# Reading a minibinder's interface with a Dyadobacter DUF4468 protein

The target is a DUF4468 domain-containing protein from Dyadobacter: MSKSILIVVLACMISSAHAHSNLKPAMNSKIAYTETVDCGSVSLIDIFRRARLWVSKSAPDSKTLVDDKETGDLVTQGQITITIPRSESSAGGVYKFAYVLSVECANRKYRASLANVEYQESAGRGVPLEIFSQKTENKVAAAELDGKLKALLADLQTNVKDYKPF

The starting design is a helical minibinder of 68 residues: QSAADRQFARRIARLIRALLRQPSSPASRRLFARVVALYQRFRANGQPSPSFEAEFERLLREYEAAFQ

In silico complex, binder last:
């Protein structure tokens, strides 16, 4: 396993059991997914082109914020929709999340990060994942999202490291 | 393009990534949007200038004051 998915949680508030811990700011924790992938003898420009192609195919509705082939920097804003069936552990529903994907390309490797993940309410306001995931009623949707974000980075790896032109 | 253009673009991208490491707060999101907007204007206009550099330095100082 040459990749590692690092979930960085600064859990100043999450480990609290009782009392008034819910009254403290929750902004010291950060949920992000980061991995560095060794691509072998692939150049920076080829890694970048493969990553950009993958975004266009796999997230066609995403917005490109930074697209710089000369520095190998790619930053996009994408969306994921999660549908949870009703059950005893969940009321169910359709949950929409926005994320920022950052891909930093170098010769032989890239570092990818998913960050600024937000639950998108119908009123257009985003709720940071760090806050969304703290609520018990959101545990099932948060777990499903965790799996899909990890799968997104794994799919990127397949399409960059194991790239097939046809 | 030029070495100077690549260096400036890289500095902006580093600040974008630094902001992505911060807690997702209204302040961090607003500053992120402003740094992205600077990047996009820089790329549309082609090269560093004193005004782009001054704006970047202001955004960097705001980042340092808020998150360092």
């Amino acid at each position: 396993m040459s990749k590692s998915i690092l979930i960085v949680v600064l859990a100043c508030m999450i480990s609290s059991a009782h009392a008034h811990s819910n009254l403290k700011p929750a902004m010291n924790s950060k949920i992000a997914y980061t991995e560095t992938v060794d691509c072998g003898s692939v150049s920076l420009i080829d890694i970048f082109r493969r990553a950009r192609l993958w975004v266009s195919k796999s997230a066609p509705d995403s917005k490109t914020l930074v697209d710089d082939k000369e520095t190998g920097d790619l930053v996009t804003q994408g969306q994921i929709t999660i549908t949870i069936p009703r059950s005893e552990s969940s009321a169910g529903g359709v949950y929409k999340f926005a994320y920022v994907l950052s891909v930093e390309c170098a010769n032989r490797k890239y570092r990818a990060s998913l960050a600024n993940v937000e639950y998108q309410e119908s009123a257009g306001r985003g709720v940071p994942l760090e806050i969304f995931s703290q609520k018990t009623e959101n545990k099932v949707a948060a777990a499903e999202l965790d799996g899909k974000l990890k799968a997104l980075l794994a799919d990127l790896q397949t399409n960059v490291k194991d790239y097939k032109p046809f | 393009q030029s070495a100077a253009d690549r260096q400036f673009a890289r500095r902006i991208a580093r600040l974008i990534r630094a902001l992505l490491r911060q807690p997702s707060s209204p302040a961090s999101r607003r500053l992120f949007a402003r740094v992205v907007a600077l990047y996009q204007r820089f790329r549309a206009n082609g090269q560093p200038s004193p005004s782009f550099e001054a704006e970047f330095e202001r955004l960097l100082r705001e980042y340092e004051a808020a998150f360092q």

The site spans several target strands and their loops. Leu65, Val75, Val100 and Ala115 offer a hydrophobic patch, while Asp68, Glu70, Asp73, Glu104 and Glu118 supply negative charge. The binder meets this surface mainly with helix 1, helix 2 and the loop connecting them.

All structures and outcomes here are computed, not measured, and real binding may differ. Each round makes replacements in the running best, which is initially the starting design.

## The hydrophobic patch and its borders

Does p.Arg29Lys + p.Gln40Leu give this binder better affinity than the running best has?

Prediction: No, much poorer affinity. In helix 2, Arg29 forms a salt bridge with target Glu118, and Gln40 hydrogen-bonds to the backbone of target Leu65. Lysine keeps the charge with less reach, while leucine's side chain cannot hydrogen-bond. The variant cannot be placed reliably, and either replacement could be responsible.

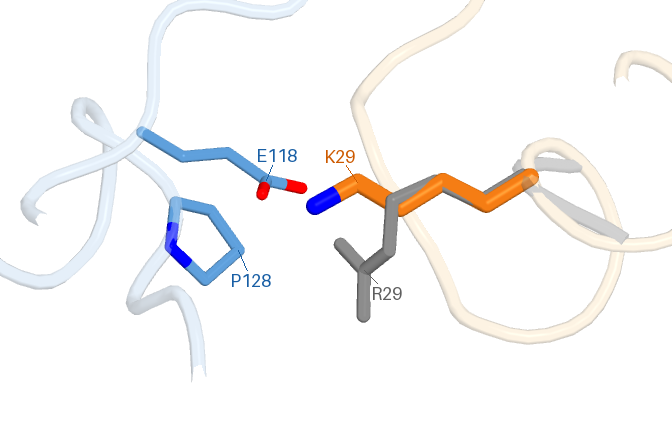
The p.Arg29Lys site near target Glu118 and Pro128, with the variant laid onto the earlier pose, the old side chain gray, the new orange and target residues blue. These views use one predicted model apiece and draw its polar contacts as dashes; the discussion ignores those that don't recur across predictions.

Does p.Leu20Phe + p.Phe32Tyr raise, lower, or preserve binding?

Prediction: It lowers it sharply. Leu20 of helix 1 rests against target Val100, Ala115 and Asn116, and Phe32 of helix 2 against target Leu65 and Val100. No dependable pose emerges for the variant. Extra bulk and a new hydroxyl may both be hard to accommodate on this patch.

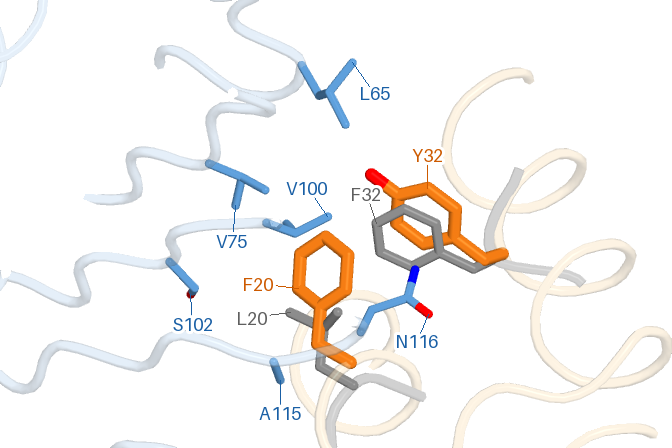
Replacements p.Leu20Phe + p.Phe32Tyr with target Leu65, Val100, Ala115 and Asn116.

Does p.Arg10Gln + p.Val36Ala affect how the binder binds the target?

Prediction: It seems to, as binding weakens. In helix 1, Gln10 keeps arginine's contact with target Thr71, and in helix 2, Ala36 still reaches target Leu65. Elsewhere, some packing against target Met27, Asp73 and Asn116 is lost. Alanine may cover Leu65 less well, though the pair leaves the cause open.

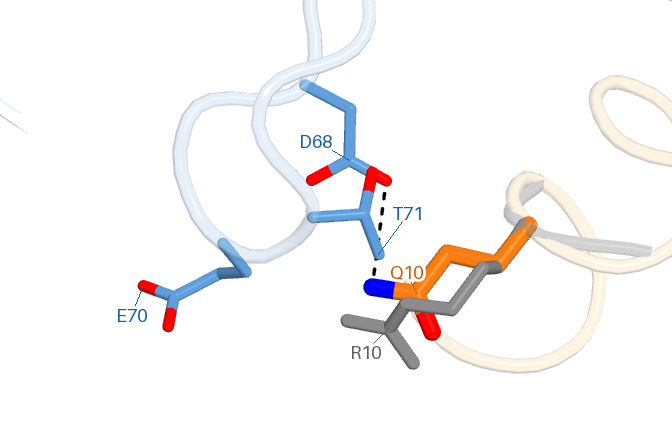
The p.Arg10Gln site near target Asp68, Glu70 and Thr71, with the old binder laid onto the new pose.

Would p.Pro23Phe improve on the affinity of the running best?

Prediction: No, affinity is far poorer. Pro23, in the connecting loop, lies against target Met27. Phenylalanine meets target Ser29 and Lys30 instead, and binder Ala13 and Leu20 lose contact with target Asp73 and Asn116, respectively. Proline's rigid ring may hold the loop in a shape that seats helix 1.

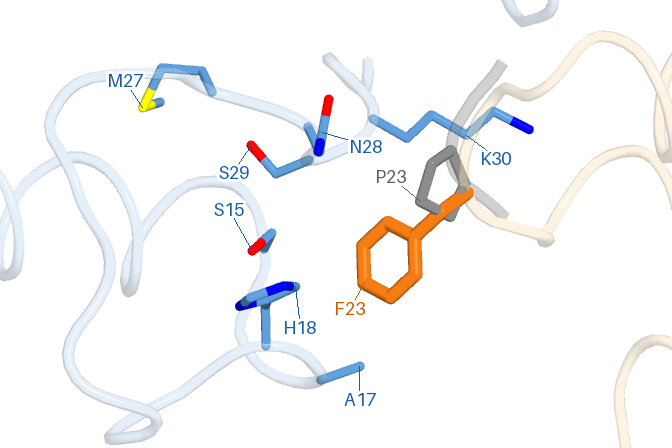
Replacement p.Pro23Phe with target Met27, Asn28, Ser29 and Lys30.

Is binding raised, lowered, or preserved by p.Phe32Leu + p.Val36Ala?

Prediction: Lowered, by a wide margin. Leu32 gives up phenylalanine's contact with target Leu65 and only grazes target Val100 and Asn116, while Ala36 stays against Leu65. Shrinking both side chains probably leaves the patch underfilled, even though binder Ile16 and Tyr39 pick up contacts.

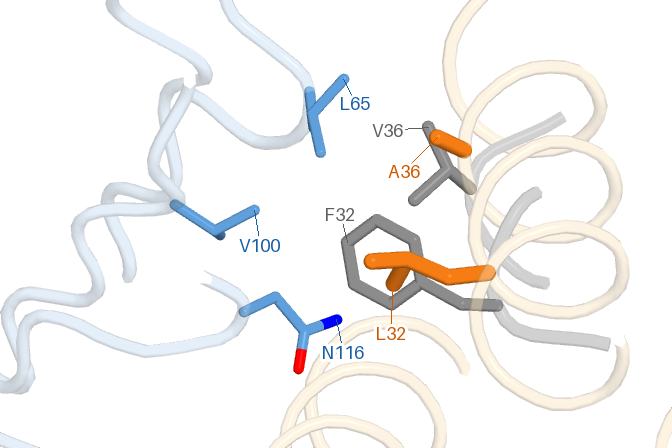
Replacements p.Phe32Leu + p.Val36Ala with target Leu65, Val100 and Asn116.

## The acidic edge and the helices

Does p.Arg6Thr + p.Ala9Gly make a difference to binding?

Prediction: It appears to, with binding much weaker. In helix 1, Arg6 lies along target Glu70, which threonine scarcely reaches, and Gly9 loses alanine's faint contact with target Asp68. Farther along, the binder's backbone hydrogen bonds to target Lys30 disappear. Both new residues are poor helix formers, so a less stable helix is one possible explanation.

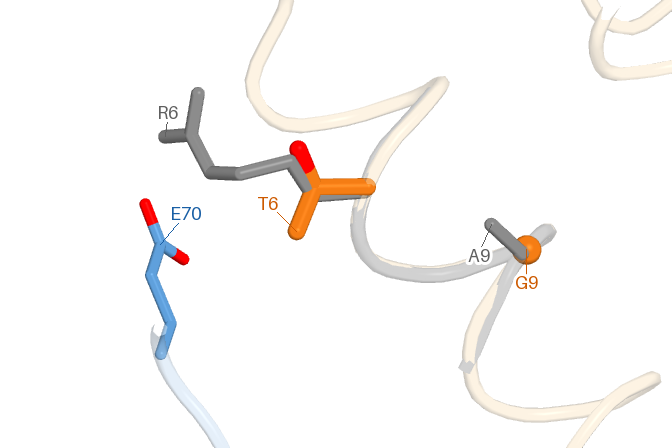
Replacements p.Arg6Thr + p.Ala9Gly near target Glu70, with the old binder laid onto the new pose.

Does p.Gln1Val + p.Arg43Trp bring better affinity than the running best offers?

Prediction: No, far poorer affinity. Gln1, at the N-terminus, makes a backbone hydrogen bond to target Glu70, and Arg43 of helix 2 forms a salt bridge with target Asp68. Neither new residue keeps a lasting contact, and the binder shifts. Hydrophobic side chains probably have little to offer this acidic edge.

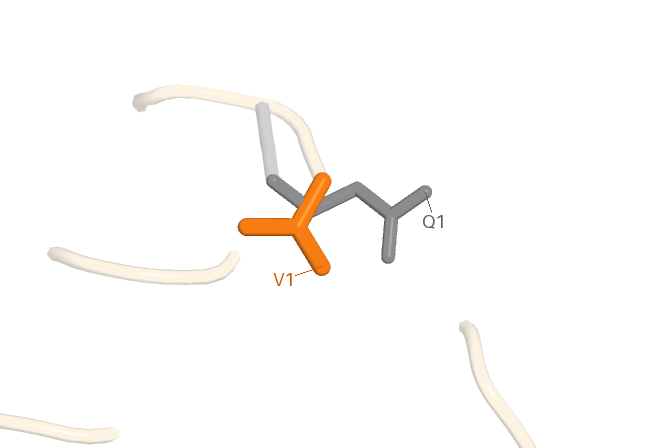
The p.Gln1Val site, with the old binder laid onto the new pose and no target residue near enough to draw.

Will p.Ala65Arg raise, lower, or preserve binding?

Prediction: It roughly preserves it. Binder position 65 sits in helix 3 and has no consistent target contact with either side chain, so the added charge finds no partner there. The running best keeps alanine.

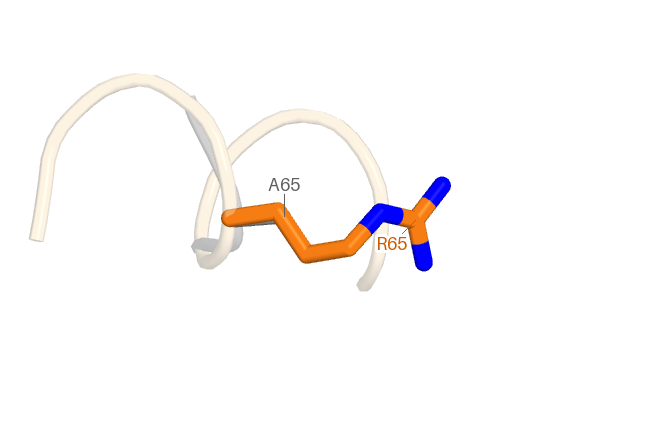
Replacement p.Ala65Arg, with no target residue near enough to draw.

Does p.Ala9His + p.Phe32Met change how the binder binds?

Prediction: It seems to, and binding weakens greatly. Histidine adds bulk where Ala9 skims target Asp68, and flexible methionine replaces the ring lying on target Leu65 and Val100. The variant has no trustworthy pose. Phe32 may need its exact shape, but it has only been replaced alongside another residue.

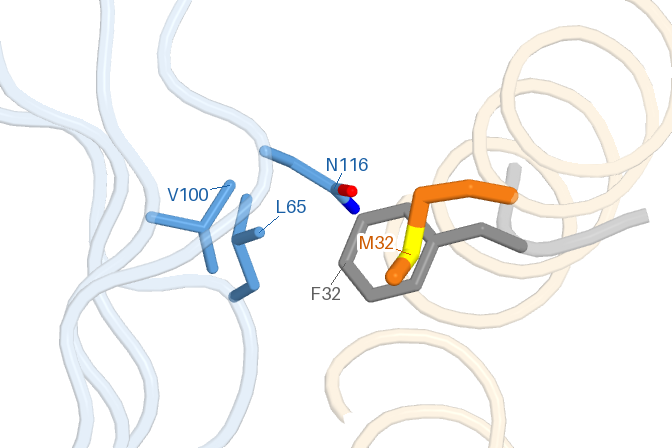
The p.Phe32Met site with target Leu65, Val100 and Asn116.

## The connecting loop and its neighbours

Does p.Ser24Val give better affinity than the running best has?

Prediction: Yes, better affinity. Ser24, in the connecting loop, touches target Pro128, and valine reaches both Pro128 and target Asn116. Its compact, branched side chain plausibly fills the space between them better. Binder Arg29 also gains a hydrogen bond to the backbone of target Gly126, and binder Ile16 meets target Val75. This variant becomes the running best.

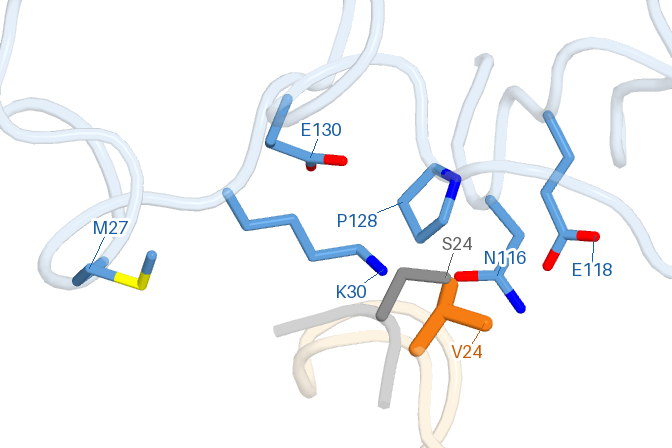
Replacement p.Ser24Val with target Asn116, Glu118 and Pro128.

Does p.Arg6Leu + p.Arg21Gln raise, lower, or preserve binding?

Prediction: It leaves it about the same. Leu6 keeps the contact with target Glu70 and adds target Thr71, suggesting that this position can do without a charge. Gln21, in helix 1, brushes target Lys30 as arginine does. Binder Arg17 gains hydrogen bonds to target Ser102 and the Val103 backbone without evident benefit, and the pair is not kept.

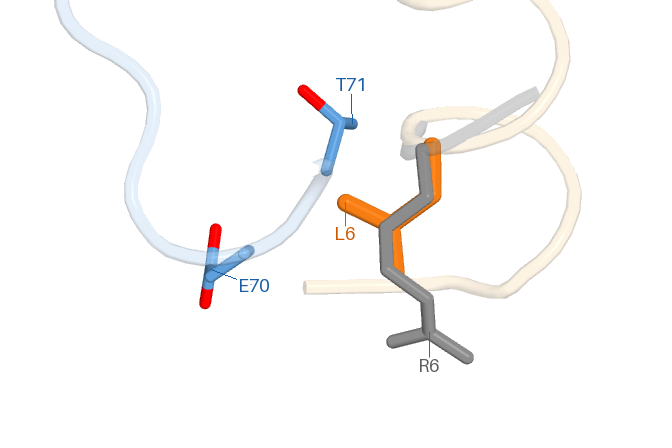
The p.Arg6Leu site with target Glu70 and Thr71.

Does p.Val24His + p.Arg43Asn affect binding?

Prediction: It seems to, as binding falls steeply. His24 keeps valine's contacts and adds hydrogen bonds to target Asn116 and Glu118. Asn43 loses arginine's contact with target Asp68, which is only faint in the running best. Binder Gln1, Arg6 and Ala13 lose their packing against target Glu70 or Asp73. New hydrogen bonds need not help if the rest of the interface loosens.

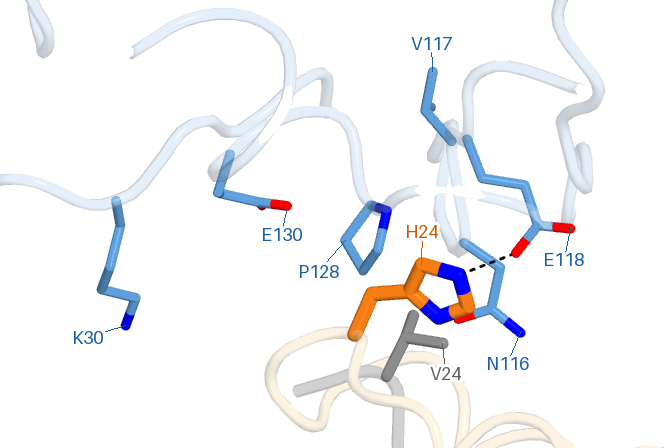
The p.Val24His site with target Asn116, Glu118 and Pro128.

Would p.Arg29Leu yield better affinity than the running best?

Prediction: No, poorer affinity. Arg29 pairs with target Glu118 and hydrogen-bonds to the backbone of target Gly126, although it sits near the like-charged target Arg125. Leucine simply rests against target Asn116. The polar bonds appear to be worth more than relief from that repulsion.

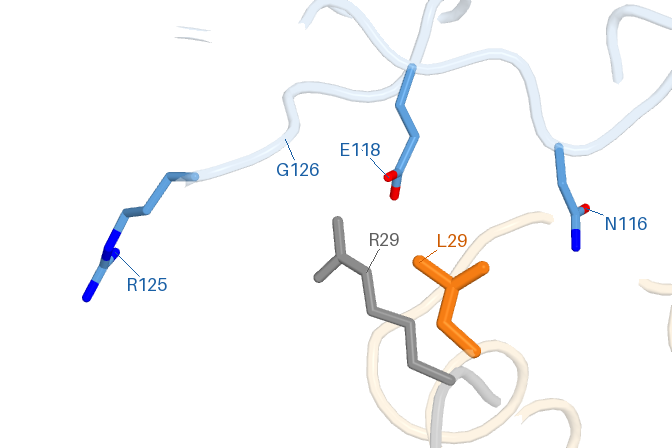
Replacement p.Arg29Leu with target Asn116, Glu118, Arg125 and Gly126.

## Along helices 1 and 2

Is binding raised, lowered, or preserved by p.Arg6Lys?

Prediction: Preserved, more or less. Arg6 lies against target Glu70, whereas lysine makes only glancing contact with it and target Thr71. Close packing here seems dispensable, at least with a side chain that suits a helix. The running best keeps arginine.

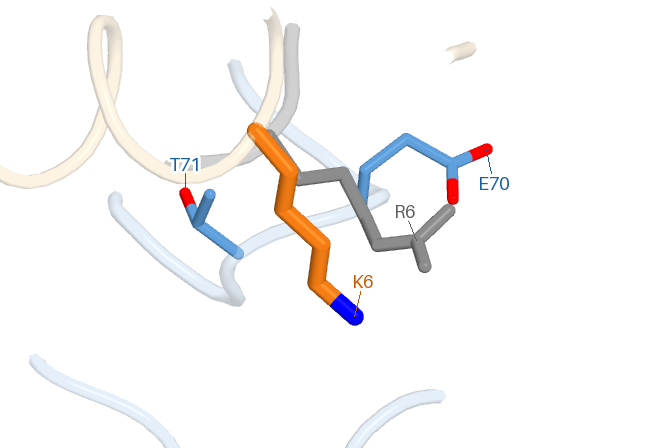
Replacement p.Arg6Lys with target Glu70 and Thr71.

Does p.Ile16Ala alter how the binder binds the target?

Prediction: It appears to, with much weaker binding. Ile16 of helix 1 touches target Val75, and alanine falls short of it. That contact also vanishes in the previous round at no clear cost, so it cannot be the whole explanation. Isoleucine's bulk may also support the packing of the binder's own helices.

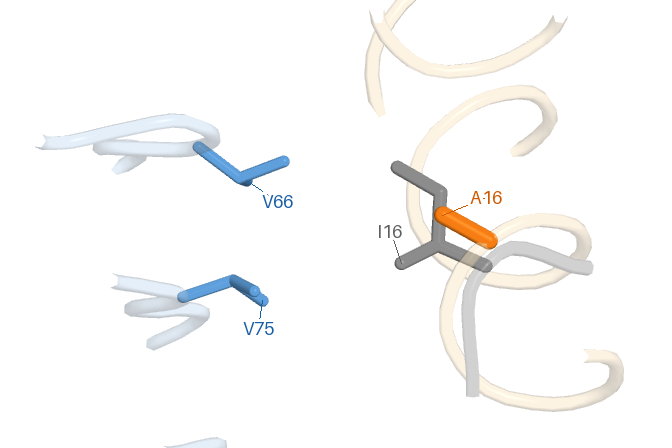
Replacement p.Ile16Ala with target Val66 and Val75.

Does p.Val36Leu give this binder better affinity than the running best has?

Prediction: No, much poorer affinity. Both side chains contact target Leu65, but with leucine, binder Tyr39 loses a hydrogen bond to target Asp68 and binder Ile16 leaves target Val75. The longer side chain may prop helix 2 away from the surface. With both alanine variants also faring worse, valine looks like a close fit.

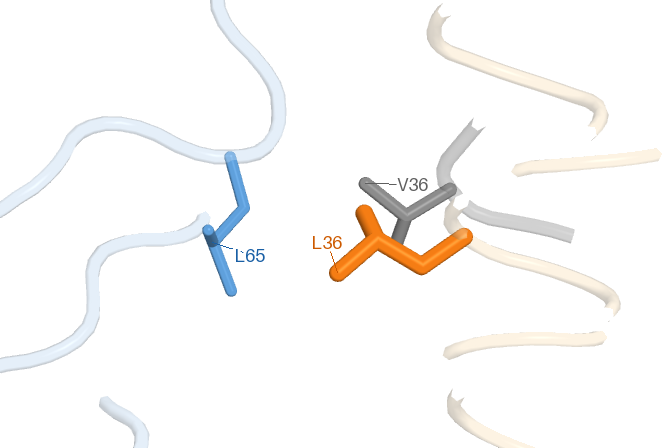
Replacement p.Val36Leu with target Leu65.

Will p.Arg10Glu raise, lower, or preserve binding?

Prediction: It essentially preserves it. Glutamate leans on target Thr71 just as arginine does, so the contact probably depends on the side chain's carbon stem more than its charge. This tolerance hints that Val36 was the sensitive position in p.Arg10Gln + p.Val36Ala. Arginine stays in the running best.

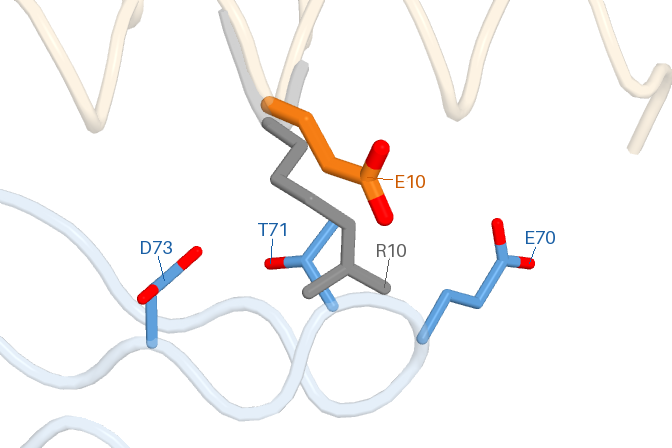
Replacement p.Arg10Glu with target Glu70, Thr71 and Asp73.

Does p.Leu20Tyr have an effect on binding?

Prediction: It seems to, as binding weakens drastically. Leu20 nestles against target Val100, Ala115 and Asn116, while its backbone hydrogen-bonds to target Lys30. With tyrosine, no convincing pose is found. As the phenylalanine variant also lacked one, this spot is probably too tight for an aromatic ring.

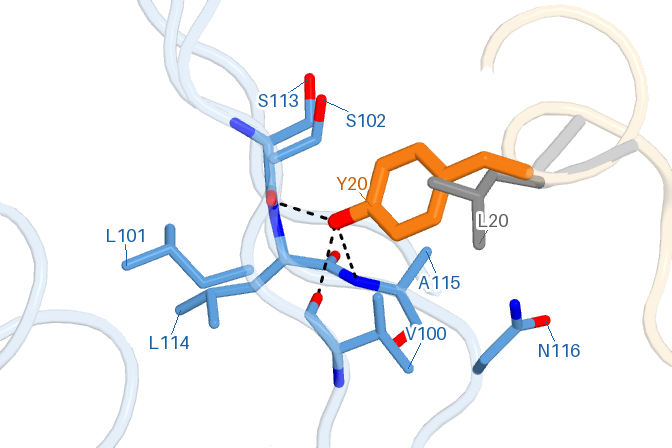
Replacement p.Leu20Tyr with target Val100, Ser102, Ala115 and Asn116.

Does p.Gln1Ser + p.Arg21Ala offer better affinity than the running best?

Prediction: Yes, better affinity. In the running best, Gln1 merely rests against target Glu70, whereas Ser1 hydrogen-bonds to it through both backbone and side chain. Ala21 still grazes target Lys30, but without a like charge. Binder Arg17 trades its salt bridge with target Glu104 for hydrogen bonds to target Ser102 and the Val103 backbone. Either replacement may contribute, and both are carried forward.

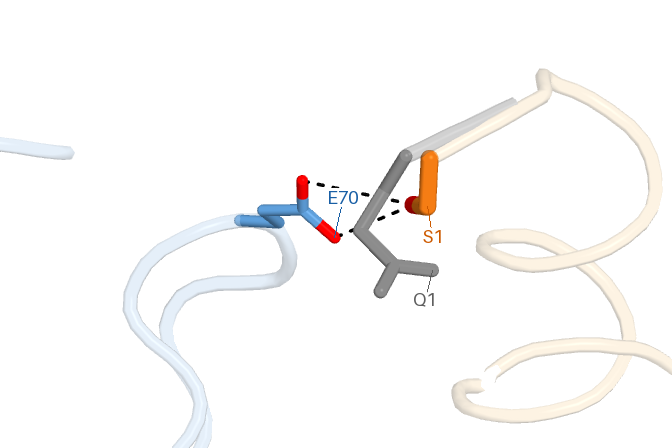
The p.Gln1Ser site with target Glu70.

## What the target wants

The overall best design carries p.Gln1Ser + p.Ser24Val + p.Arg21Ala. Its interface is modelled with confidence, and it is predicted to bind better than the starting design.

Its sequence is: SSAADRQFARRIARLIRALLAQPVSPASRRLFARVVALYQRFRANGQPSPSFEAEFERLLREYEAAFQ

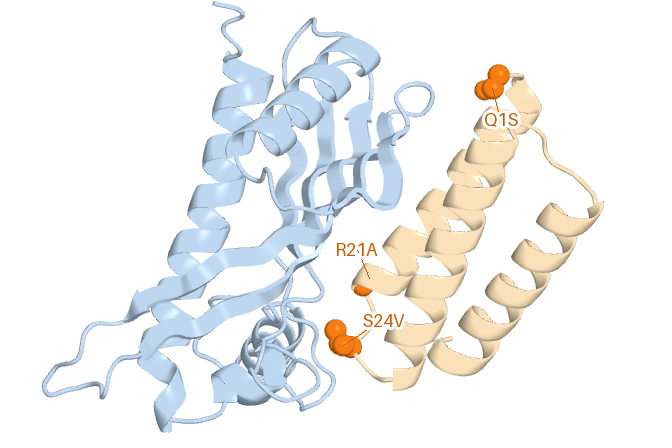
The whole final complex, with the target pale blue, the binder pale orange and the side chains that differ from the start as orange spheres.

The predictions favor a hydrophobic centre of closely matched sizes: binder Leu20 against target Val100 and Ala115, binder Phe32 and Val36 against target Leu65, and a bulky isoleucine at binder position 16. In the connecting loop, they favor a rigid Pro23 and a compact Val24 beside target Asn116 and Pro128.

Around this centre, the predictions favor polar partners for the target's acids. Binder Arg29 pairs with Glu118, Arg43 with Asp68 and Glu70, and Ser1 with Glu70, though the evidence for positions 1 and 43 comes only from paired replacements. Binder Arg17 and Tyr39 also engage target Asp73 and Asp68, respectively, but neither has been varied. Binder positions 6, 10, 21 and 65 appear to allow more freedom.

The predictions argue against aromatic rings at binder positions 20 and 23, shrinking Ile16, resizing Val36 and making position 29 hydrophobic. Less directly, they discourage replacing Phe32 or Arg43 and putting poor helix formers into helix 1.